Biochemist: The target is acyl carrier protein from Paracoccaceae: MPEVEHTLRNLTAKILSVESDRISREASFAEGLGIDSLDSVELQMAYEEAFEIEITDSDAGRLVTFGQAVDHVRSLLAAQGPSSPEGEERTAA

The starting nanobody, numbered sequentially along its chain, is: QVQLQESGGGLVQAGGSLRLSCAASGSIVSRAVTTWYRQAPGKQREWVATMYIGGLTLYASSVEGRFTLSRDNAKNTVYLQMNSLKPEDTAVYYCNLLRGADAYWGQGTQVTVSS

Here is the predicted structure of the unmutated complex.
């Protein structure tokens, strides 16, 4: 099931105040959904906070369509695997 | 390996409350996006609410202010507290747990709200 896509679509629809059925995989953020650079920063921050992932500025610049964003987020989540992301920041006392 | 079990459904009068549970085996739900969906007879499945990994919660407008998600990590369980229930909330409620890129579903729990 493409549940990453579904949850990301709902988040995107809420952040951008658009109907979720406008957010196809092929929808471009700039032209199709009409977001500007401030919206794109806000959306990137929302994705990072919601999924506890990091989207580098370089990668964010390559995410032209919603489908590309879905694929990137799915890839980042898969790279975390089953282990905890809050990991090893804690030092031995 | 992840087993997912919903519970807490039942028959309740309008204005009443229910708490649905979504319990996962062998995993910490704090590492998962948990989503509740519902489906009434003859209708498409409808998104209800999502708790994201970072703790952000989003609700469908039809339930916002009445339903609340919460998480109990010790019991590996996410709850949906449903208050001020209406007959239109009658549906089978499904829990979905997204861990990594994999999704897990329960079999659903029936909620029936009588007028």
């Amino acid at each position: 099931m493409p549940e990453v896509e579904h949850t990301l679509r709902n988040l995107t629809a809420k952040i951008l105040s658009v109907e979720s059925d406008r957010i196809s995989r092929e929808a471009s953020f700039a032209e199709g959904l009409g977001i500007d650079s401030l919206d794109s920063v806000e959306l990137q921050m929302a994705y990072e906070e919601a999924f506890e992932i990091e989207i580098t500025d370089s990668d964010a610049g390559r995410l032209v369509t919603f489908g590309q964003a879905v694929d990137h987020v799915r890839s980042l989540l898969a790279a975390q695997g089953p282990s905890s992301p809050e990991g090893e920041e804690r030092t031995a006392a | 390996q992840v087993q997912l079990q919903e519970s807490g459904g039942g028959l309740v009068q309008a204005g009443g409350s229910l708490r649905l549970s979504c319990a996962a085996s062998g995993s910490i739900v704090s590492r998962a996006v948990t989503t509740w969906y519902r489906q009434a007879p003859g209708k498409q499945r409808e998104w209800v609410a999502t708790m994201y990994i970072g703790g952000l919660t989003l609700y469908a407008s039809s339930v916002e202010g009445r339903f609340t998600l919460s998480r109990d990590n010790a019991k590996n369980t996410v709850y949906l507290q449903m208050n001020s229930l209406k007959p239109e909330d009658t549906a089978v409620y499904y829990c979905n747990l997204l861990r990594g890129a994999d999704a897990y579903w329960g079999q659903g729990t029936q909620v029936t709200v009588s007028s």

Structural biologist: All structures and binding effects here are model predictions, so experiments might show something different.

Biochemist: Take R31D/G100L. The binder's R31, in CDR1, forms a salt bridge with target E86, and G100, in CDR3, grazes target L77. What happens?

Structural biologist: Predicted binding is sharply reduced, with no reliable pose. Aspartate could repel E86, and leucine could strain a loop that needs glycine's flexibility. The starting design remains the current lead.

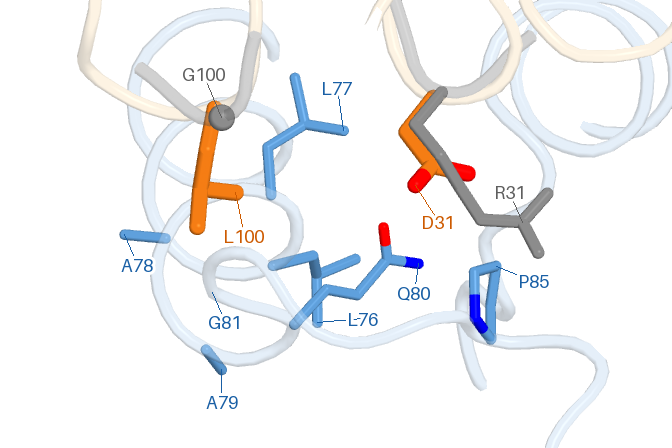
R31D/G100L is overlaid on the earlier pose near target L77 and A78, with old side chains gray, new ones orange and target residues blue. Each close-up shows one of several predicted models, with close polar atoms joined by dashes; some don't hold up in repeat predictions, and the text doesn't count them.

Biochemist: And L58R/N96D? L58 in CDR2 rests against target L11 and K14, while N96 in CDR3 just reaches target E3.

Structural biologist: It underperforms badly in silico and finds no convincing placement. Both changes bring like charges together, arginine by K14 and aspartate by E3, which may explain it.

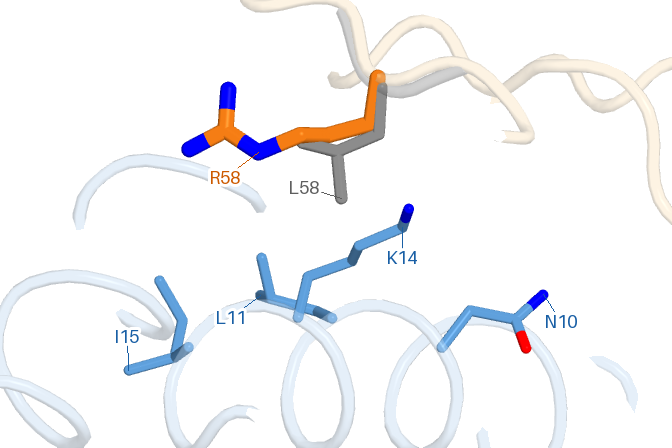
L58R is overlaid on the earlier pose beside target N10, L11 and K14.

Biochemist: What about R31K/A103S, changing the E86 partner and a CDR3 alanine that lies against target E3?

Structural biologist: Predicted binding is improved, making this the current lead. S103 contacts target M1 and E3 and hydrogen bonds to E3, while binder G54 gains a backbone hydrogen bond with target E49. K31 has no persistent partner, so the E86 bridge looks dispensable. A small hydroxyl plausibly suits the E3 carboxylate, though neither change is tested alone.

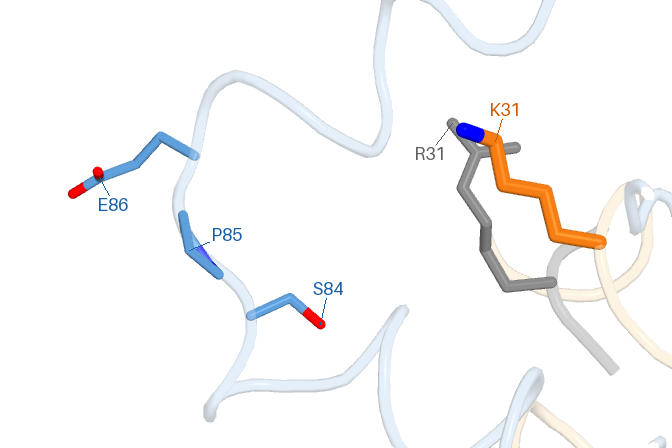
R31K is shown near target S84, P85 and E86.

Biochemist: In CDR3, R99 has no lasting target contact and A101 touches target A78. How does R99A/A101L fare?

Structural biologist: It is predicted to destabilize the complex and is set aside. L101 reaches target R74, L77 and A78, A99 stays unengaged, and binder L58 picks up target L11. However, binder Y52 loses a hydrogen bond to the L11 backbone, so the added packing may come at a cost to CDR2.

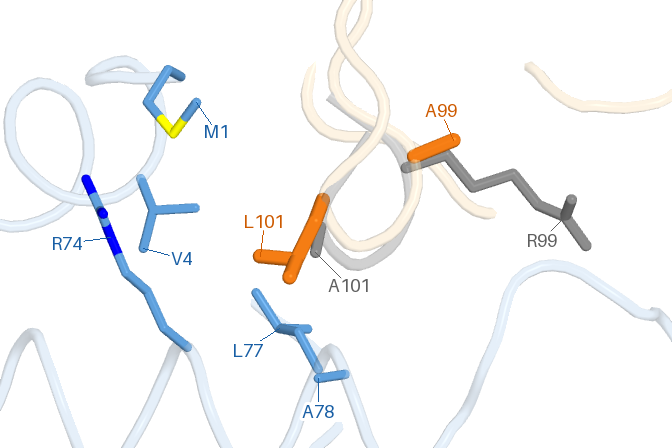
R99A/A101L is shown with target R74, L77 and A78.

Biochemist: T50N/G54D alters CDR2, where T50 brushes target T7 and G54 makes that backbone bond to E49.

Structural biologist: This variant underperforms in silico, so the current lead stays. The nanobody binds differently in the model, with N50 hydrogen bonding to target S75 and D54 to target Q68. An acid beside E49 may disfavor the original arrangement.

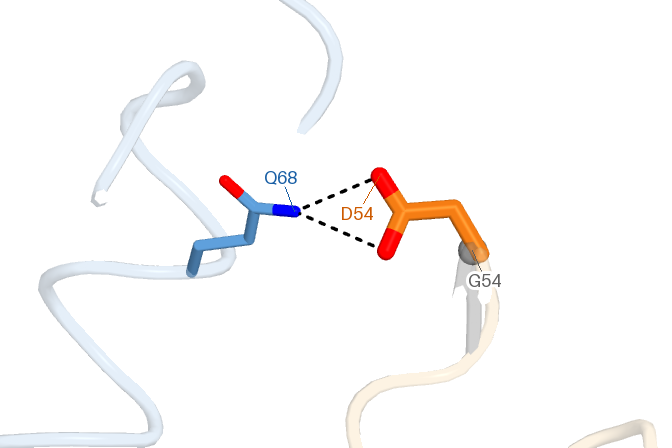
G54D is shown near target Q68, with the old binder overlaid on the new pose.

Biochemist: And G54E/L58M? G54 bonds to E49, and in the current lead L58 sits against target N10 and K14.

Structural biologist: Predicted binding is greatly reduced, and no dependable pose emerges. An acid again replaces the glycine next to E49, although the longer, more flexible methionine could contribute too.

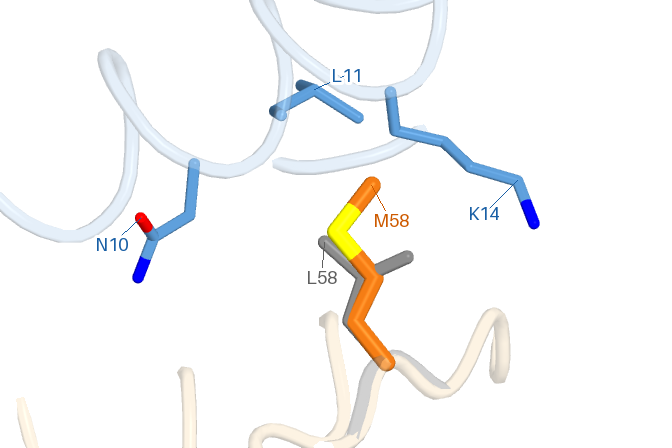
L58M is overlaid on the earlier pose beside target N10, L11 and K14.

Biochemist: Consider Y52L/G100Y. Binder Y52 packs against target T7, L11, A50 and F51 and hydrogen bonds to the T7 and L11 backbones. G100 skims L77.

Structural biologist: The pair is predicted to destabilize the complex and is dropped. L52 keeps only L11 and A50, while Y100 reaches target Q80, G81 and P82. Binder I53 and L58 add packing, but V33 loses T7 and S103 loses its E3 hydrogen bond. Leucine probably cannot replace tyrosine's broad ring and hydroxyl.

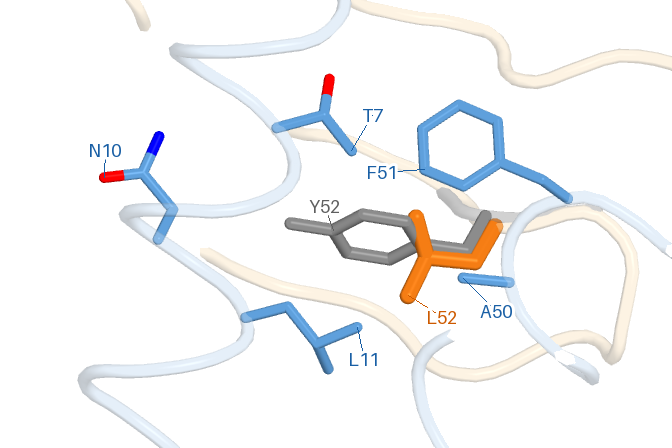
Y52L is shown among target T7, L11, A50 and F51.

Biochemist: What of G54E/S103D, at the residues hydrogen bonded to target E49 and E3?

Structural biologist: It underperforms by a wide margin in silico, without a trustworthy pose. Each change puts a carboxylate near a target glutamate, so repulsion is a likely cause.

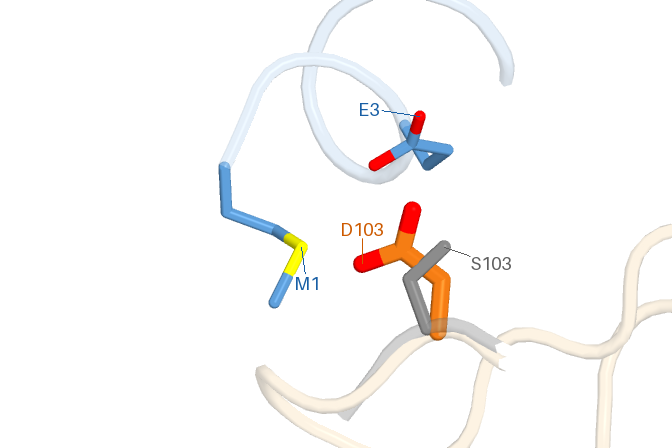
S103D is overlaid on the earlier pose beside target M1 and E3.

Biochemist: In CDR2, T57 makes no regular target contact, and L58 leans on N10 and K14. What does T57V/L58I do?

Structural biologist: It outperforms the current lead in silico and takes its place. I58 touches the same residues and V57 still has no steady partner, so the contacts don't explain the gain. Two adjacent beta-branched, nonpolar residues might steady the strand.

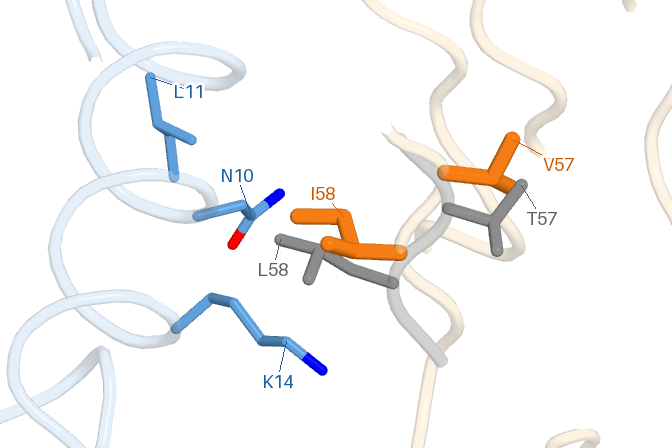
T57V/L58I is shown beside target N10, L11 and K14.

Biochemist: G54V/G100Y replaces two glycines, one bonded to target E49 and one at the edge of target L77.

Structural biologist: Predicted binding is much reduced, with no credible pose, and the current lead stands. Y100 allowed a pose earlier, so suspicion falls on V54. Valine is neutral, suggesting that this turn needs glycine's small size or backbone freedom, beyond simply avoiding an acid.

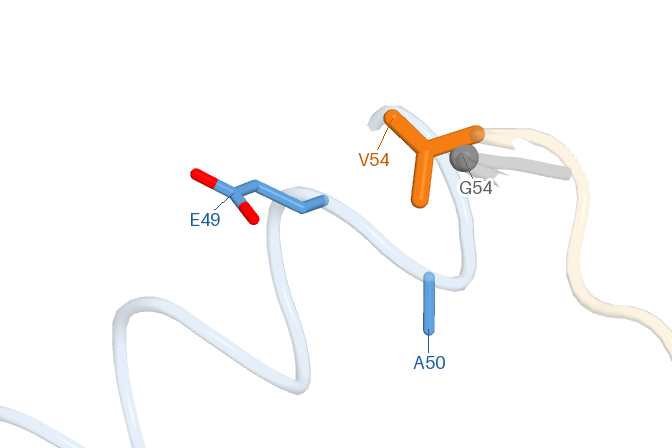
G54V is shown near target E49 and A50.

Biochemist: And Y52F/A101T? That removes the hydroxyl from the tyrosine bonded to T7 and L11, and changes the alanine on A78.

Structural biologist: Predicted binding is reduced, so neither change is kept. F52 retains target T7, L11 and A50 but loses F51 and both hydrogen bonds, and T101 only grazes target M1, R74 and L77. Binder I58 and Y59 gain contacts with L11 and K14 respectively, but V33 loses T7, G54 loses E49 and L98 loses M1. The hydroxyl may help seat CDR2, though threonine could share the blame.

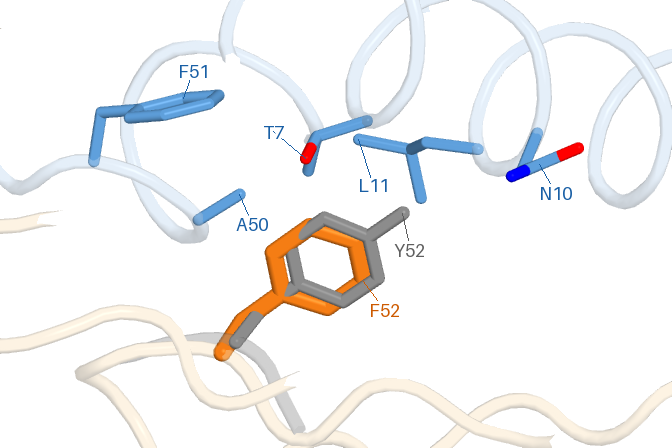
Y52F is shown among target T7, L11, A50 and F51.

Biochemist: How about I58L/L98V? I58 contacts target N10 and K14, and L98 in CDR3 covers target M1, E3 and V4.

Structural biologist: It is predicted to destabilize the complex severely, leaving the pose unresolved. Earlier leads accommodate leucine at 58, so L98V is the likelier cause. Valine may be too short to cover the start of that helix.

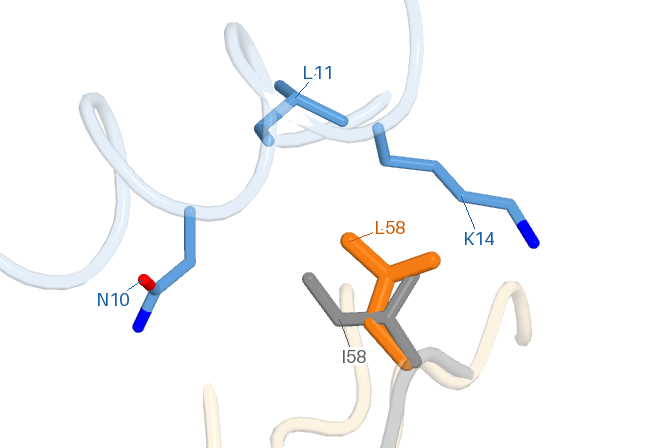
I58L is overlaid on the earlier pose beside target N10, L11 and K14.

Biochemist: N96K/D102Y changes two CDR3 residues that make only glancing contact, with target E3 and M1 respectively.

Structural biologist: The variant heavily underperforms in silico and has no clear pose. Lysine might seem a good partner for E3, but either larger side chain could disturb the loop's shape. Such faint contacts offer little explanation.

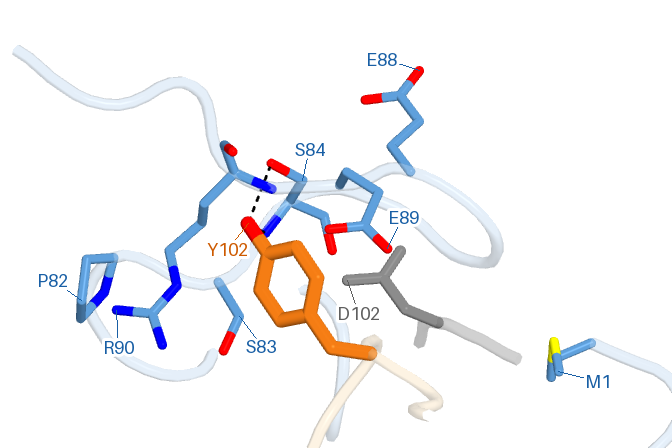
D102Y is shown with target M1, P82, S83 and S84.

Biochemist: And T35L/S103R? T35 in CDR1 lightly touches target T7, while S103 contacts M1 and bonds to E3.

Structural biologist: Predicted binding is strongly reduced, and the placement is uncertain. Arginine complements E3 in charge but may not fit where alanine and serine do. Leucine could also crowd T7.

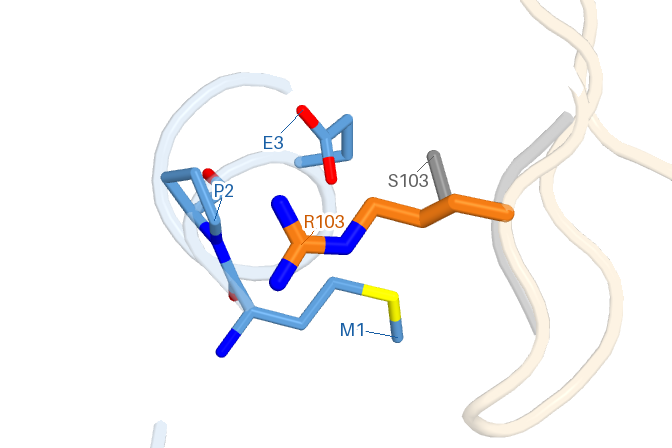
S103R is overlaid on the earlier pose beside target M1, P2 and E3.

Biochemist: In CDR2, I53 makes a backbone hydrogen bond with target A50 and packs against target F51 and E52. L56 brushes L11. What about I53V/L56Y?

Structural biologist: It underperforms in silico and is not retained. V53 preserves those contacts and adds packing on A50, and Y56 settles against L11, but G54 loses its bond to E49. Changes on either side of the turn may nudge its backbone out of alignment.

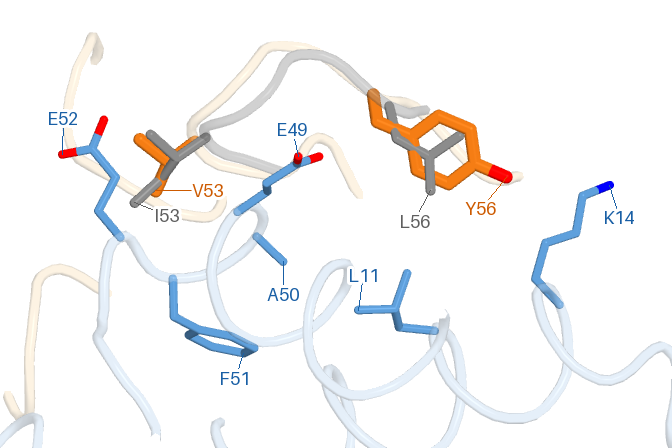
I53V/L56Y is shown with target L11, E49, A50, F51 and E52.

Biochemist: Take R99V/A101I, changing the unengaged arginine and the alanine against target A78.

Structural biologist: It is predicted to stabilize the complex and becomes the current lead. I101 packs against target R74, L77 and A78, while V99 has no stable contact. The pose shifts, with binder L98 and S103 leaving M1 and K31 giving up a salt bridge to target E52 seen in the preceding lead. Leucine reached the same patch in R99A/A101L without benefit, so contact alone is not enough. Beta branching at 99, 101 or both may shape the loop better.

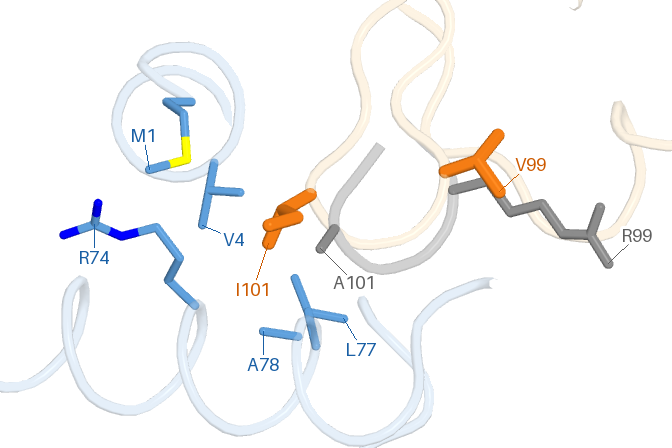
R99V/A101I is shown with target R74, L77 and A78.

Biochemist: And V33T/N96K? V33 in CDR1 packs against target T7 and F51, and N96 just touches E3.

Structural biologist: Predicted binding is drastically reduced, with no well-defined pose, so the current lead holds. Threonine puts a hydroxyl against nonpolar F51, which may be costly. But K96 also appears in an earlier variant lacking a pose and could be responsible.

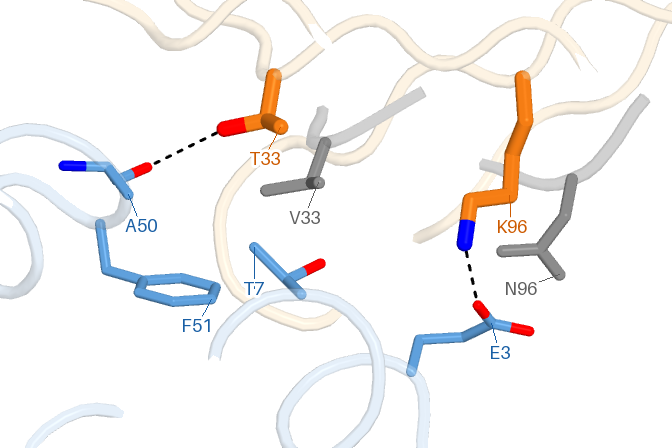
V33T/N96K is shown with target E3, T7, A50 and F51.

Biochemist: Which design is best overall?

Structural biologist: The one carrying R31K/T57V/L58I/R99V/A101I/A103S. It far outperforms the starting design in silico, with a confidently predicted interface: QVQLQESGGGLVQAGGSLRLSCAASGSIVSKAVTTWYRQAPGKQREWVATMYIGGLVIYASSVEGRFTLSRDNAKNTVYLQMNSLKPEDTAVYYCNLLVGIDSYWGQGTQVTVSS

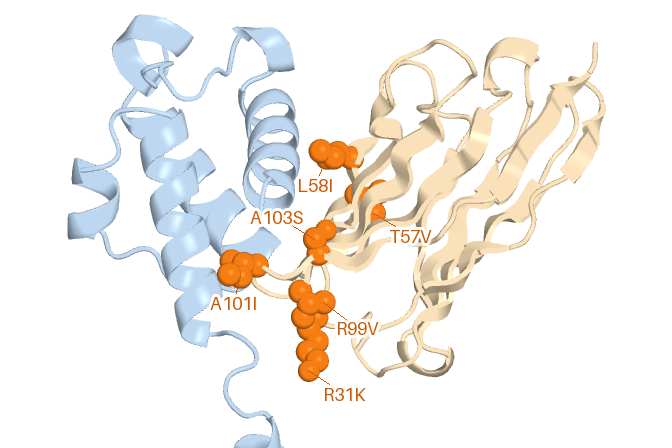
The final complex shows the target in pale blue and the binder in pale orange, with side chains that differ from the start as orange spheres.

Biochemist: What does this target want from a binder?

Structural biologist: The predictions favor close, mostly nonpolar packing on its helices, secured by a few hydrogen bonds. At the center, binder Y52 supplies a ring and hydroxyl for target T7, L11, A50 and F51, with V33 packing alongside. Binder I53 and G54 bond through their backbones to target A50 and E49, and glycine is preferred at 54.

Along the target's first helix, they favor binder W47 against N10, isoleucine at 58 against N10 and K14, and leucine at 98 against E3 and V4. Target E3 also meets binder W105 and a small hydrogen bond donor, S103. Isoleucine at 101 covers target R74, L77 and A78, and the favored design has valines at 57 and 99, away from direct contact.

They disfavor acids near target E3 and E49, arginine near K14, trimming binder Y52 or L98, and bulkier residues at 35, 54, 96, 100 or 102. Even positive charges near E3 bring no predicted benefit. Since all the changes come in pairs, these preferences for individual positions remain inferences.